A tryptophan on a strand of the target is the bulkiest residue of this binding site, which also takes in a helix lined with alanine, glycine and glutamate. The target is a ketosteroid isomerase-like protein from Actinomycetes.

Target sequence: MKDARTAAEVFASHGEALGAEDLDALTANFADDAVIITPAGVKRGKEGARENFVQLFTDLPQAQWDMKTTELAGDIVFLEWEATSSKNNATHGVDTFVIRDGLIQAQTVRYALTPNA

The starting design is a 69-residue minibinder with two helices and an acidic tail.

Starting sequence: SVREDIRDLIRIVIRWRREFRRRLRRGDDSRASRNFFRFFLFLVRLARRQMRRAIEEEEDDDDEDEDED

Co-folded model of the target and the binder:
């Protein structure tokens, strides 16, 4: 039986799409009923993901991404990260992903923005 | 399973190593390519960590062949 993509495969795809600022590829990795939680609230699905990434790239245009700590445990990926850009820098980035059936089913994400000089 | 995750990570790293080398050969220094390089190095670290954990936890008494690129 052909398996769906694993959590590791989806996570790698996510990182590649993020670094390329490829919104279509980013949203394709999310389930239609995904739950996305940020300090600002809850968004859902591919549309919610797209809204979050549009905002992310507005705040961090053409960012250099620095992936720090990660843990992969079954369906769950934990990620700490930072980013630099001409507009803002992001610190204390933390994501948790729940990845099942070849798609991101849930994501929590939080980070702090500081203007770049 | 842990073993399946490691096999997938190794496959991913091998594919990304090929692309990383391709970008280096053509001199691609764009921000997208620099992000690709940073994430590739991160995936290598993740794969090595998972392999180290599996070796320490598993008693591998099988001689299983794994393809190399």
């Amino acid at each position: 039986m052909k398996d769906a993509r694993t959590a590791a495969e989806v996570f790698a795809s996510h990182g590649e799409a993020l670094g390329a600022e490829d919104l279509d590829a980013l949203t394709a990795n999310f389930a239609d009923d995904a739950v996305i939680i940020t300090p600002a609230g809850v968004k859902r699905g591919k549309e919610g993901a797209r809204e979050n990434f549009v905002q992310l790239f507005t705040d961090l245009p053409q960012a250099q991404w620095d992936m720090k700590t990660t843990e992969l445990a079954g369906d769950i990926v934990f990620l700490e990260w930072e980013a630099t850009s001409s507009k803002n820098n992001a610190t204390h980035g933390v994501d948790t992903f729940v990845i099942r059936d070849g798609l991101i089913q849930a994501q929590t994400v939080r980070y702090a923005l500081t203007p770049n000089a | 399973s842990v073993r399946e995750d490691i096999r997938d990570l190794i496959r991913i790293v091998i594919r990304w190593r090929r692309e990383f080398r391709r970008r280096l050969r053509r001199g691609d220094d764009s921000r997208a390519s620099r992000n690709f390089f940073r994430f590739f190095l991160f995936l290598v670290r993740l794969a090595r960590r998972q392999m180290r954990r599996a070796i320490e936890e598993e008693e591998d008494d099988d001689d299983e062949d794994e393809d190399e690129d």

Every structure and outcome here is computed, and none is measured. Each candidate is compared with the template, the best design so far. Target residues are labelled as such; all others are the binder's.

## Candidate 1

A32L enlarges an alanine resting on target A20, and R53G removes a salt bridge to target E71. The candidate is predicted to bind worse and has no reliable placement. Crowding at position 32 or the lost charge pair could be responsible.

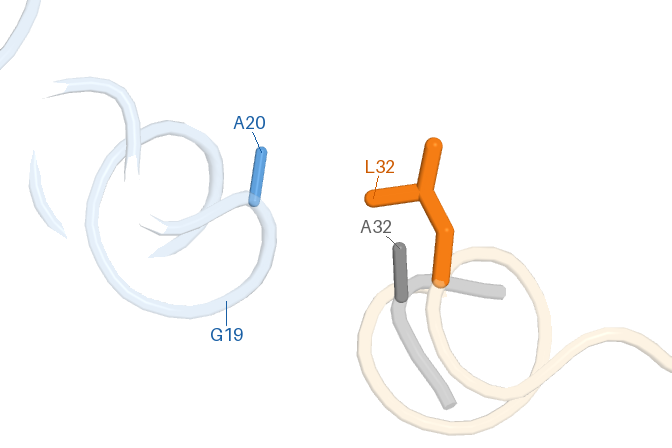
A32L beside target G19 and A20, with the old side chain gray, the new one orange and target residues blue. Dashes in these pictures mark polar contacts in a single prediction; the text counts only contacts that most of the models share.

## Candidate 2

A32K changes the same alanine, F36A trims a ring grazing target E16, and F40G removes one without a steady target contact. Predicted binding is far worse, with no dependable pose. Lysine may fit poorly against target A20, and glycine may loosen the second helix.

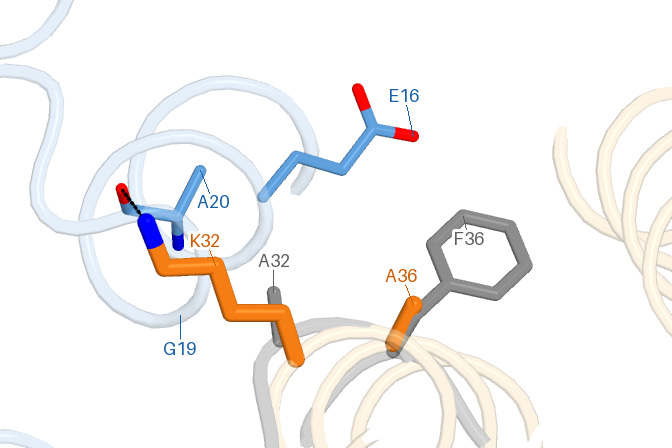
A32K and F36A with target E16, G19 and A20.

## Candidate 3

N35F replaces an asparagine hydrogen-bonded to the backbone of target G19, A63 and W65, while R53H alters the arginine paired with target E71. By the score, this is far inferior. The pose is uncertain, but a phenyl ring cannot make the amide's hydrogen bonds, and mostly neutral histidine is a poor salt-bridge partner.

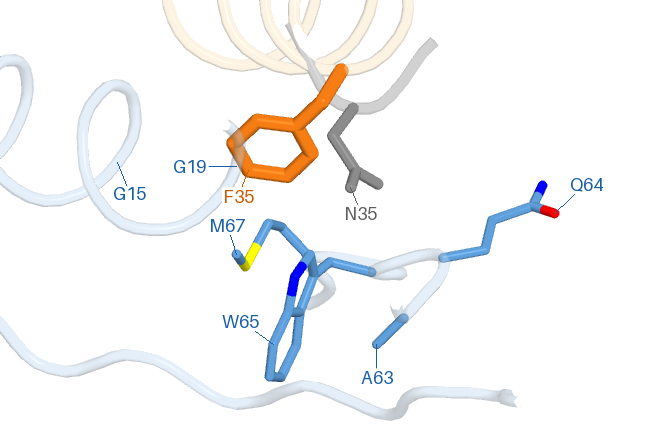
N35F among target G19, A63 and W65.

## Candidate 4

F39Y adds a hydroxyl to the ring lying against target G15 and M67. R45E replaces an arginine that hydrogen-bonds to the backbone of target M67. Together they are predicted to be very harmful, leaving the interface unresolved. The hydroxyl may lack room, and glutamate cannot donate arginine's hydrogen bond.

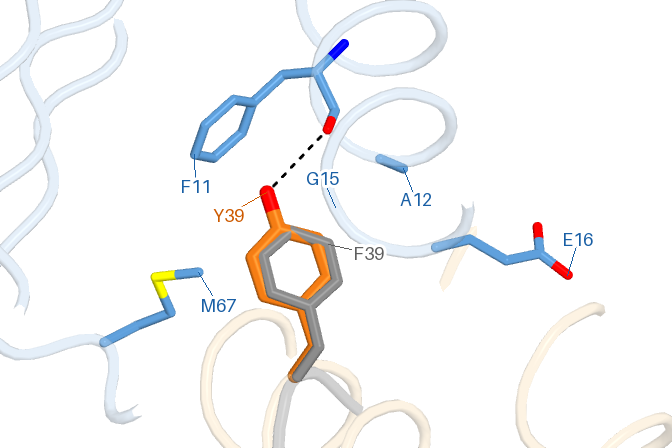
F39Y near target F11, G15 and M67.

## Candidate 5

On the first helix, D8A removes a hydrogen bond to target T6 and a negative charge near target E9. W16I shrinks the side chain covering target A12 and E16. The result is predicted to bind far worse, with no convincing complex. Lost bonding and coverage may outweigh any relief from charge repulsion.

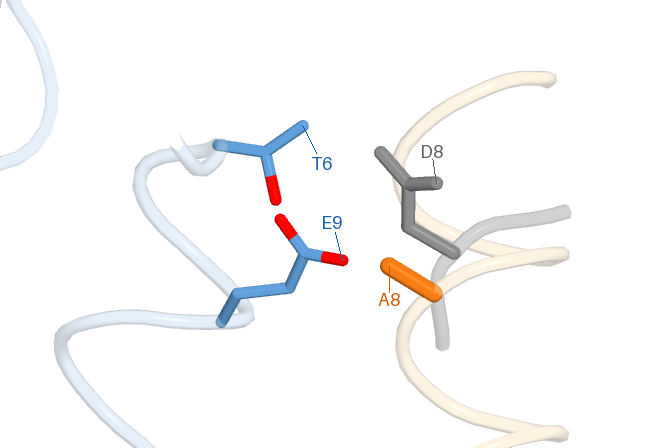
D8A beside target T6 and E9.

## Candidate 6

N35L replaces the asparagine that bonds to the target backbone, and Q50W enlarges a glutamine brushing target L72. This pair scores as far inferior and cannot be placed confidently. Leucine is close to asparagine in size, which suggests that the amide matters, although the added tryptophan could also interfere.

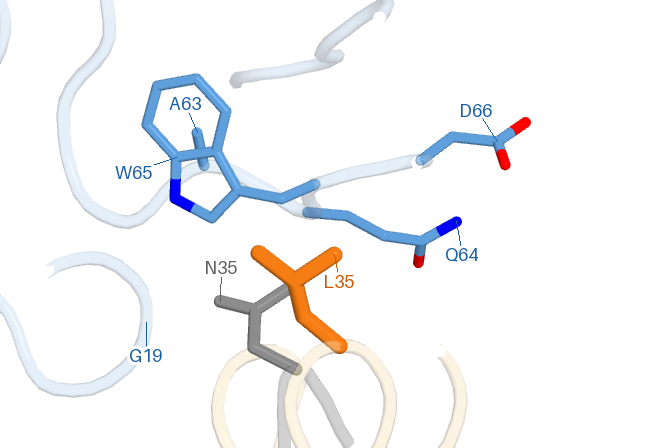
N35L laid onto the template's pose, near target G19, A63 and W65.

## Candidate 7

I12P replaces an isoleucine nestled against target A8, E9 and A12, and R38D replaces an arginine hydrogen-bonded to target Q64. The edits are predicted to be very harmful. No trustworthy pose emerges, but proline probably distorts the first helix, and aspartate may fall short of target Q64.

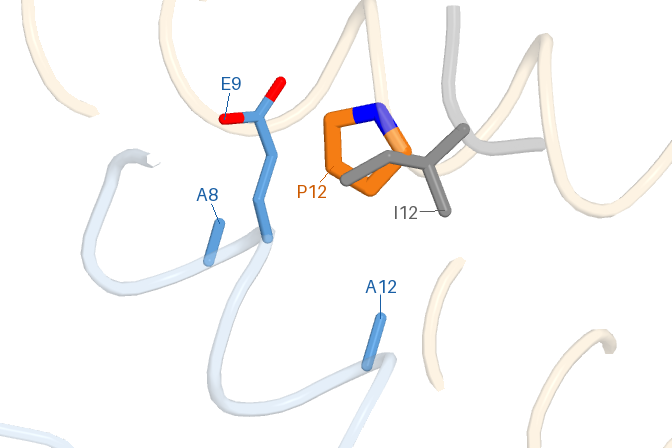
I12P facing target A8, E9 and A12.

## Candidate 8

R49H changes another arginine salt-bridged to target E71, and Q50I changes the glutamine skimming target L72. The candidate is inferior by the score. H49 touches and hydrogen-bonds to target E71, I50 rests on target L72, and D8 loses its hydrogen bond to target T6. The new contacts apparently do not repay the loss of that bond and the salt bridge.

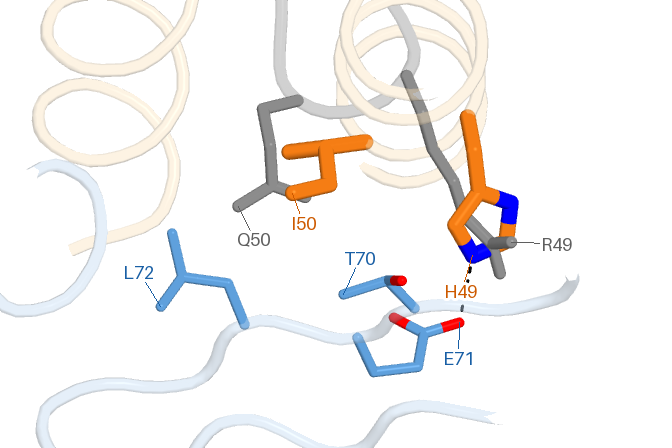
R49H and Q50I along target T70, E71 and L72.

## Candidate 9

I12R puts a charge where isoleucine meets target A8, E9 and A12, while R49K shortens a partner of target E71. Binding is predicted to be far worse, and the placement is doubtful. Since lysine keeps its position's charge, arginine against the target's alanines is the likelier cause, though it is not tested alone.

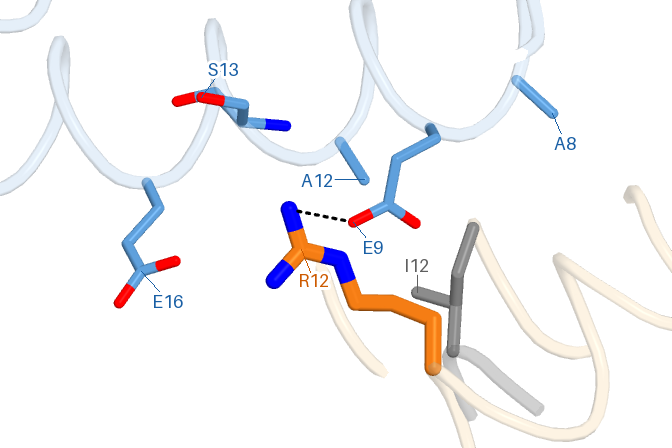
I12R with target A8, E9, A12 and E16.

## Candidate 10

F37L in the second helix and D61G in the tail change residues with no lasting target contact. This candidate is predicted to bind better and becomes the template. Neither new residue engages the target. Elsewhere, R23 gains a salt bridge to target E16, D8 is no longer close to target E9, and L43 loses contact with target A12. Better charge matching may help, but the contacts do not explain how the edits produce it.

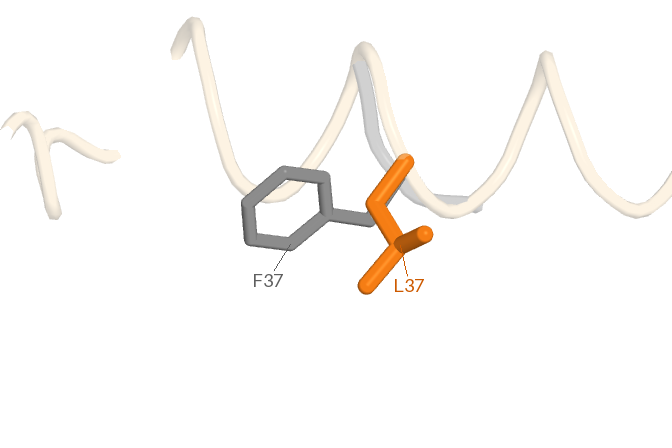
F37L, with no target residue close enough to draw.

## Candidate 11

D8A and W16I return on the new template, where D8 still bonds to target T6 and W16 covers target A12 and E16. Again they are predicted to be very harmful, with no settled pose. At least one of these side chains appears important in both backgrounds.

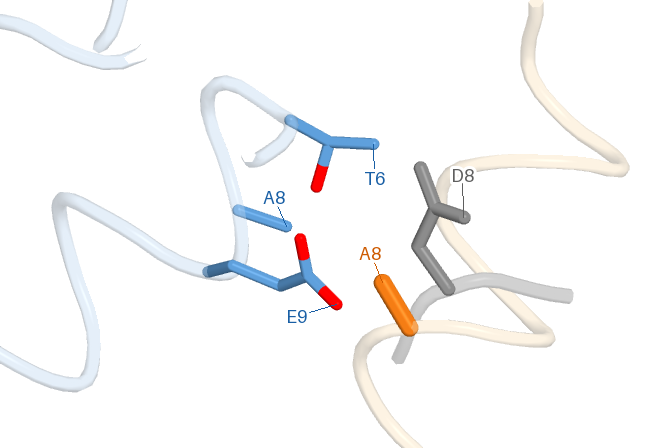
D8A near target T6, A8 and E9.

## Candidate 12

R23V removes the new salt bridge to target E16, and F39Y alters a ring now touching target F11, A12, G15 and M67. R49E reverses the charge that engages target E71 and the backbone of target T70. The trio is far inferior by the score, and its contacts are uncertain. Lost salt bridges, repulsion between glutamates and a buried hydroxyl could each contribute.

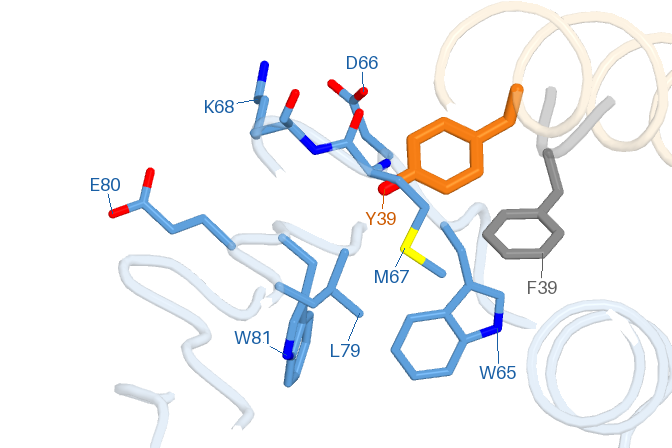
F39Y laid onto the template's pose, with target W65, M67 and L79.

## Candidate 13

F39Y, at the same ring, is now paired with L46S, which shortens a leucine resting on target T70. The design is predicted to bind far worse and lacks a credible pose. Every candidate containing Y39 fares badly, consistent with a snug nonpolar site, but the lost leucine packing could also explain this result.

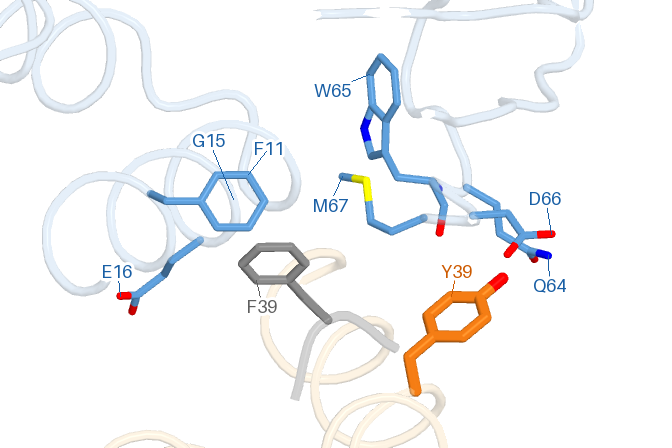
F39Y overlaid on the template's pose, near target F11, G15 and M67.

## Candidate 14

L37F restores phenylalanine at a position without steady target contact. F42M replaces a ring touching target F11, M67, T69, T70 and L79. The combination is predicted to be helpful and becomes the template, retaining D61G. M42 keeps contact with target F11, M67 and T70. D5 gains a hydrogen bond to the backbone of target G74, N35 gains packing against target W65, and L46 against target E71. Flexible methionine may let its neighbours settle, though its effect is not isolated.

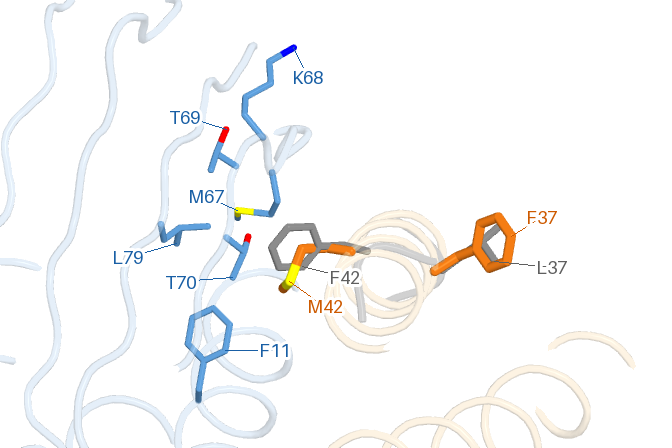
F42M and L37F, with target F11, M67 and T70.

## Candidate 15

D5F replaces the aspartate touching target L72 and bonding to target G74. L46Q makes the contact with target T70 and E71 polar. By the score the candidate is far inferior, with no reliable interface. An oversized ring at position 5 or weaker hydrophobic packing at 46 may be the cause.

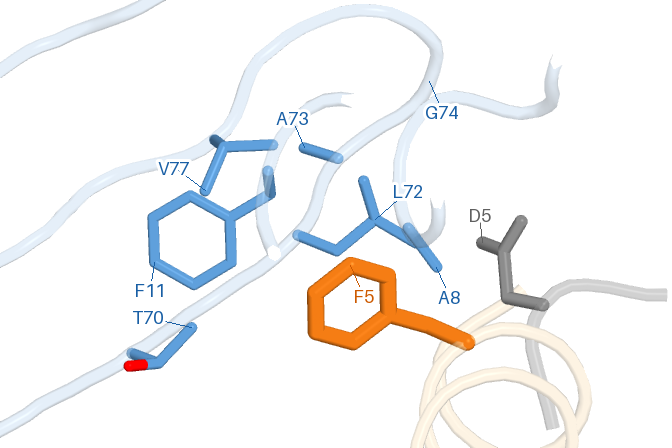
D5F near target L72, A73 and G74.

## Candidate 16

I6A and F20L shrink residues that make no steady target contact. R31Y replaces an arginine that touches target Q62 and hydrogen-bonds to its backbone. The candidate is superior by the score, and all three edits are kept. Y31 lies against target E21 and Q62 without that bond, while D5 loses its bond to target G74 and L9 its contact with target L72. The ring's broader packing may help, but the other edits could act indirectly.

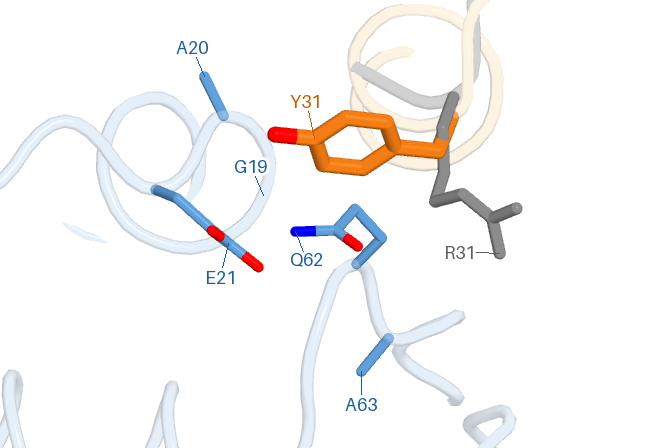
R31Y beside target E21 and Q62.

## The resulting design

Candidate 16 is the best overall and is predicted to bind far better than the start. It carries I6A, F20L, R31Y, F42M and D61G.

Final sequence: SVREDARDLIRIVIRWRRELRRRLRRGDDSYASRNFFRFFLMLVRLARRQMRRAIEEEEDGDDEDEDED

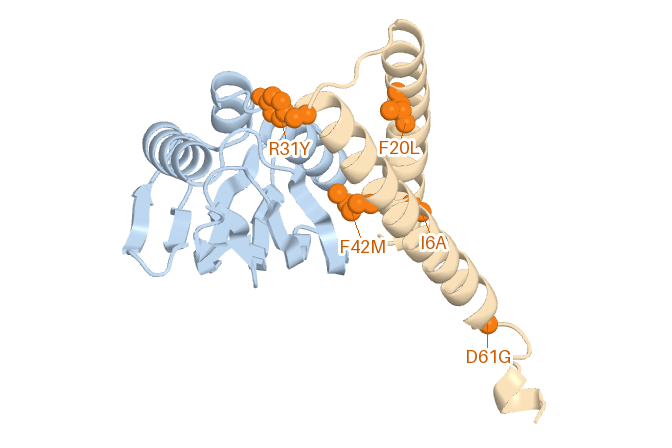
The whole final complex, target pale blue and binder pale orange, with side chains that differ from the start as orange spheres.

## What this target wants

Because the edits come in groups, preferences at single positions are inferences. The predictions favor a nonpolar centre: I12 and W16 over the target's helix, F39 against target G15 and M67, and M42 and L46 by target T70. Beside it, they favor a small residue at 32 and an amide at 35 that hydrogen-bonds to the target backbone.

Around the edge, they favor D8 bonding to target T6, Y31 against target E21 and Q62, and arginines facing glutamates: R23 with target E16, and R49 and R53 with target E71. They disfavor designs with proline or arginine at 12, nonpolar replacements at 35, tyrosine at 39, polar residues at 46, or broken salt bridges to target E71.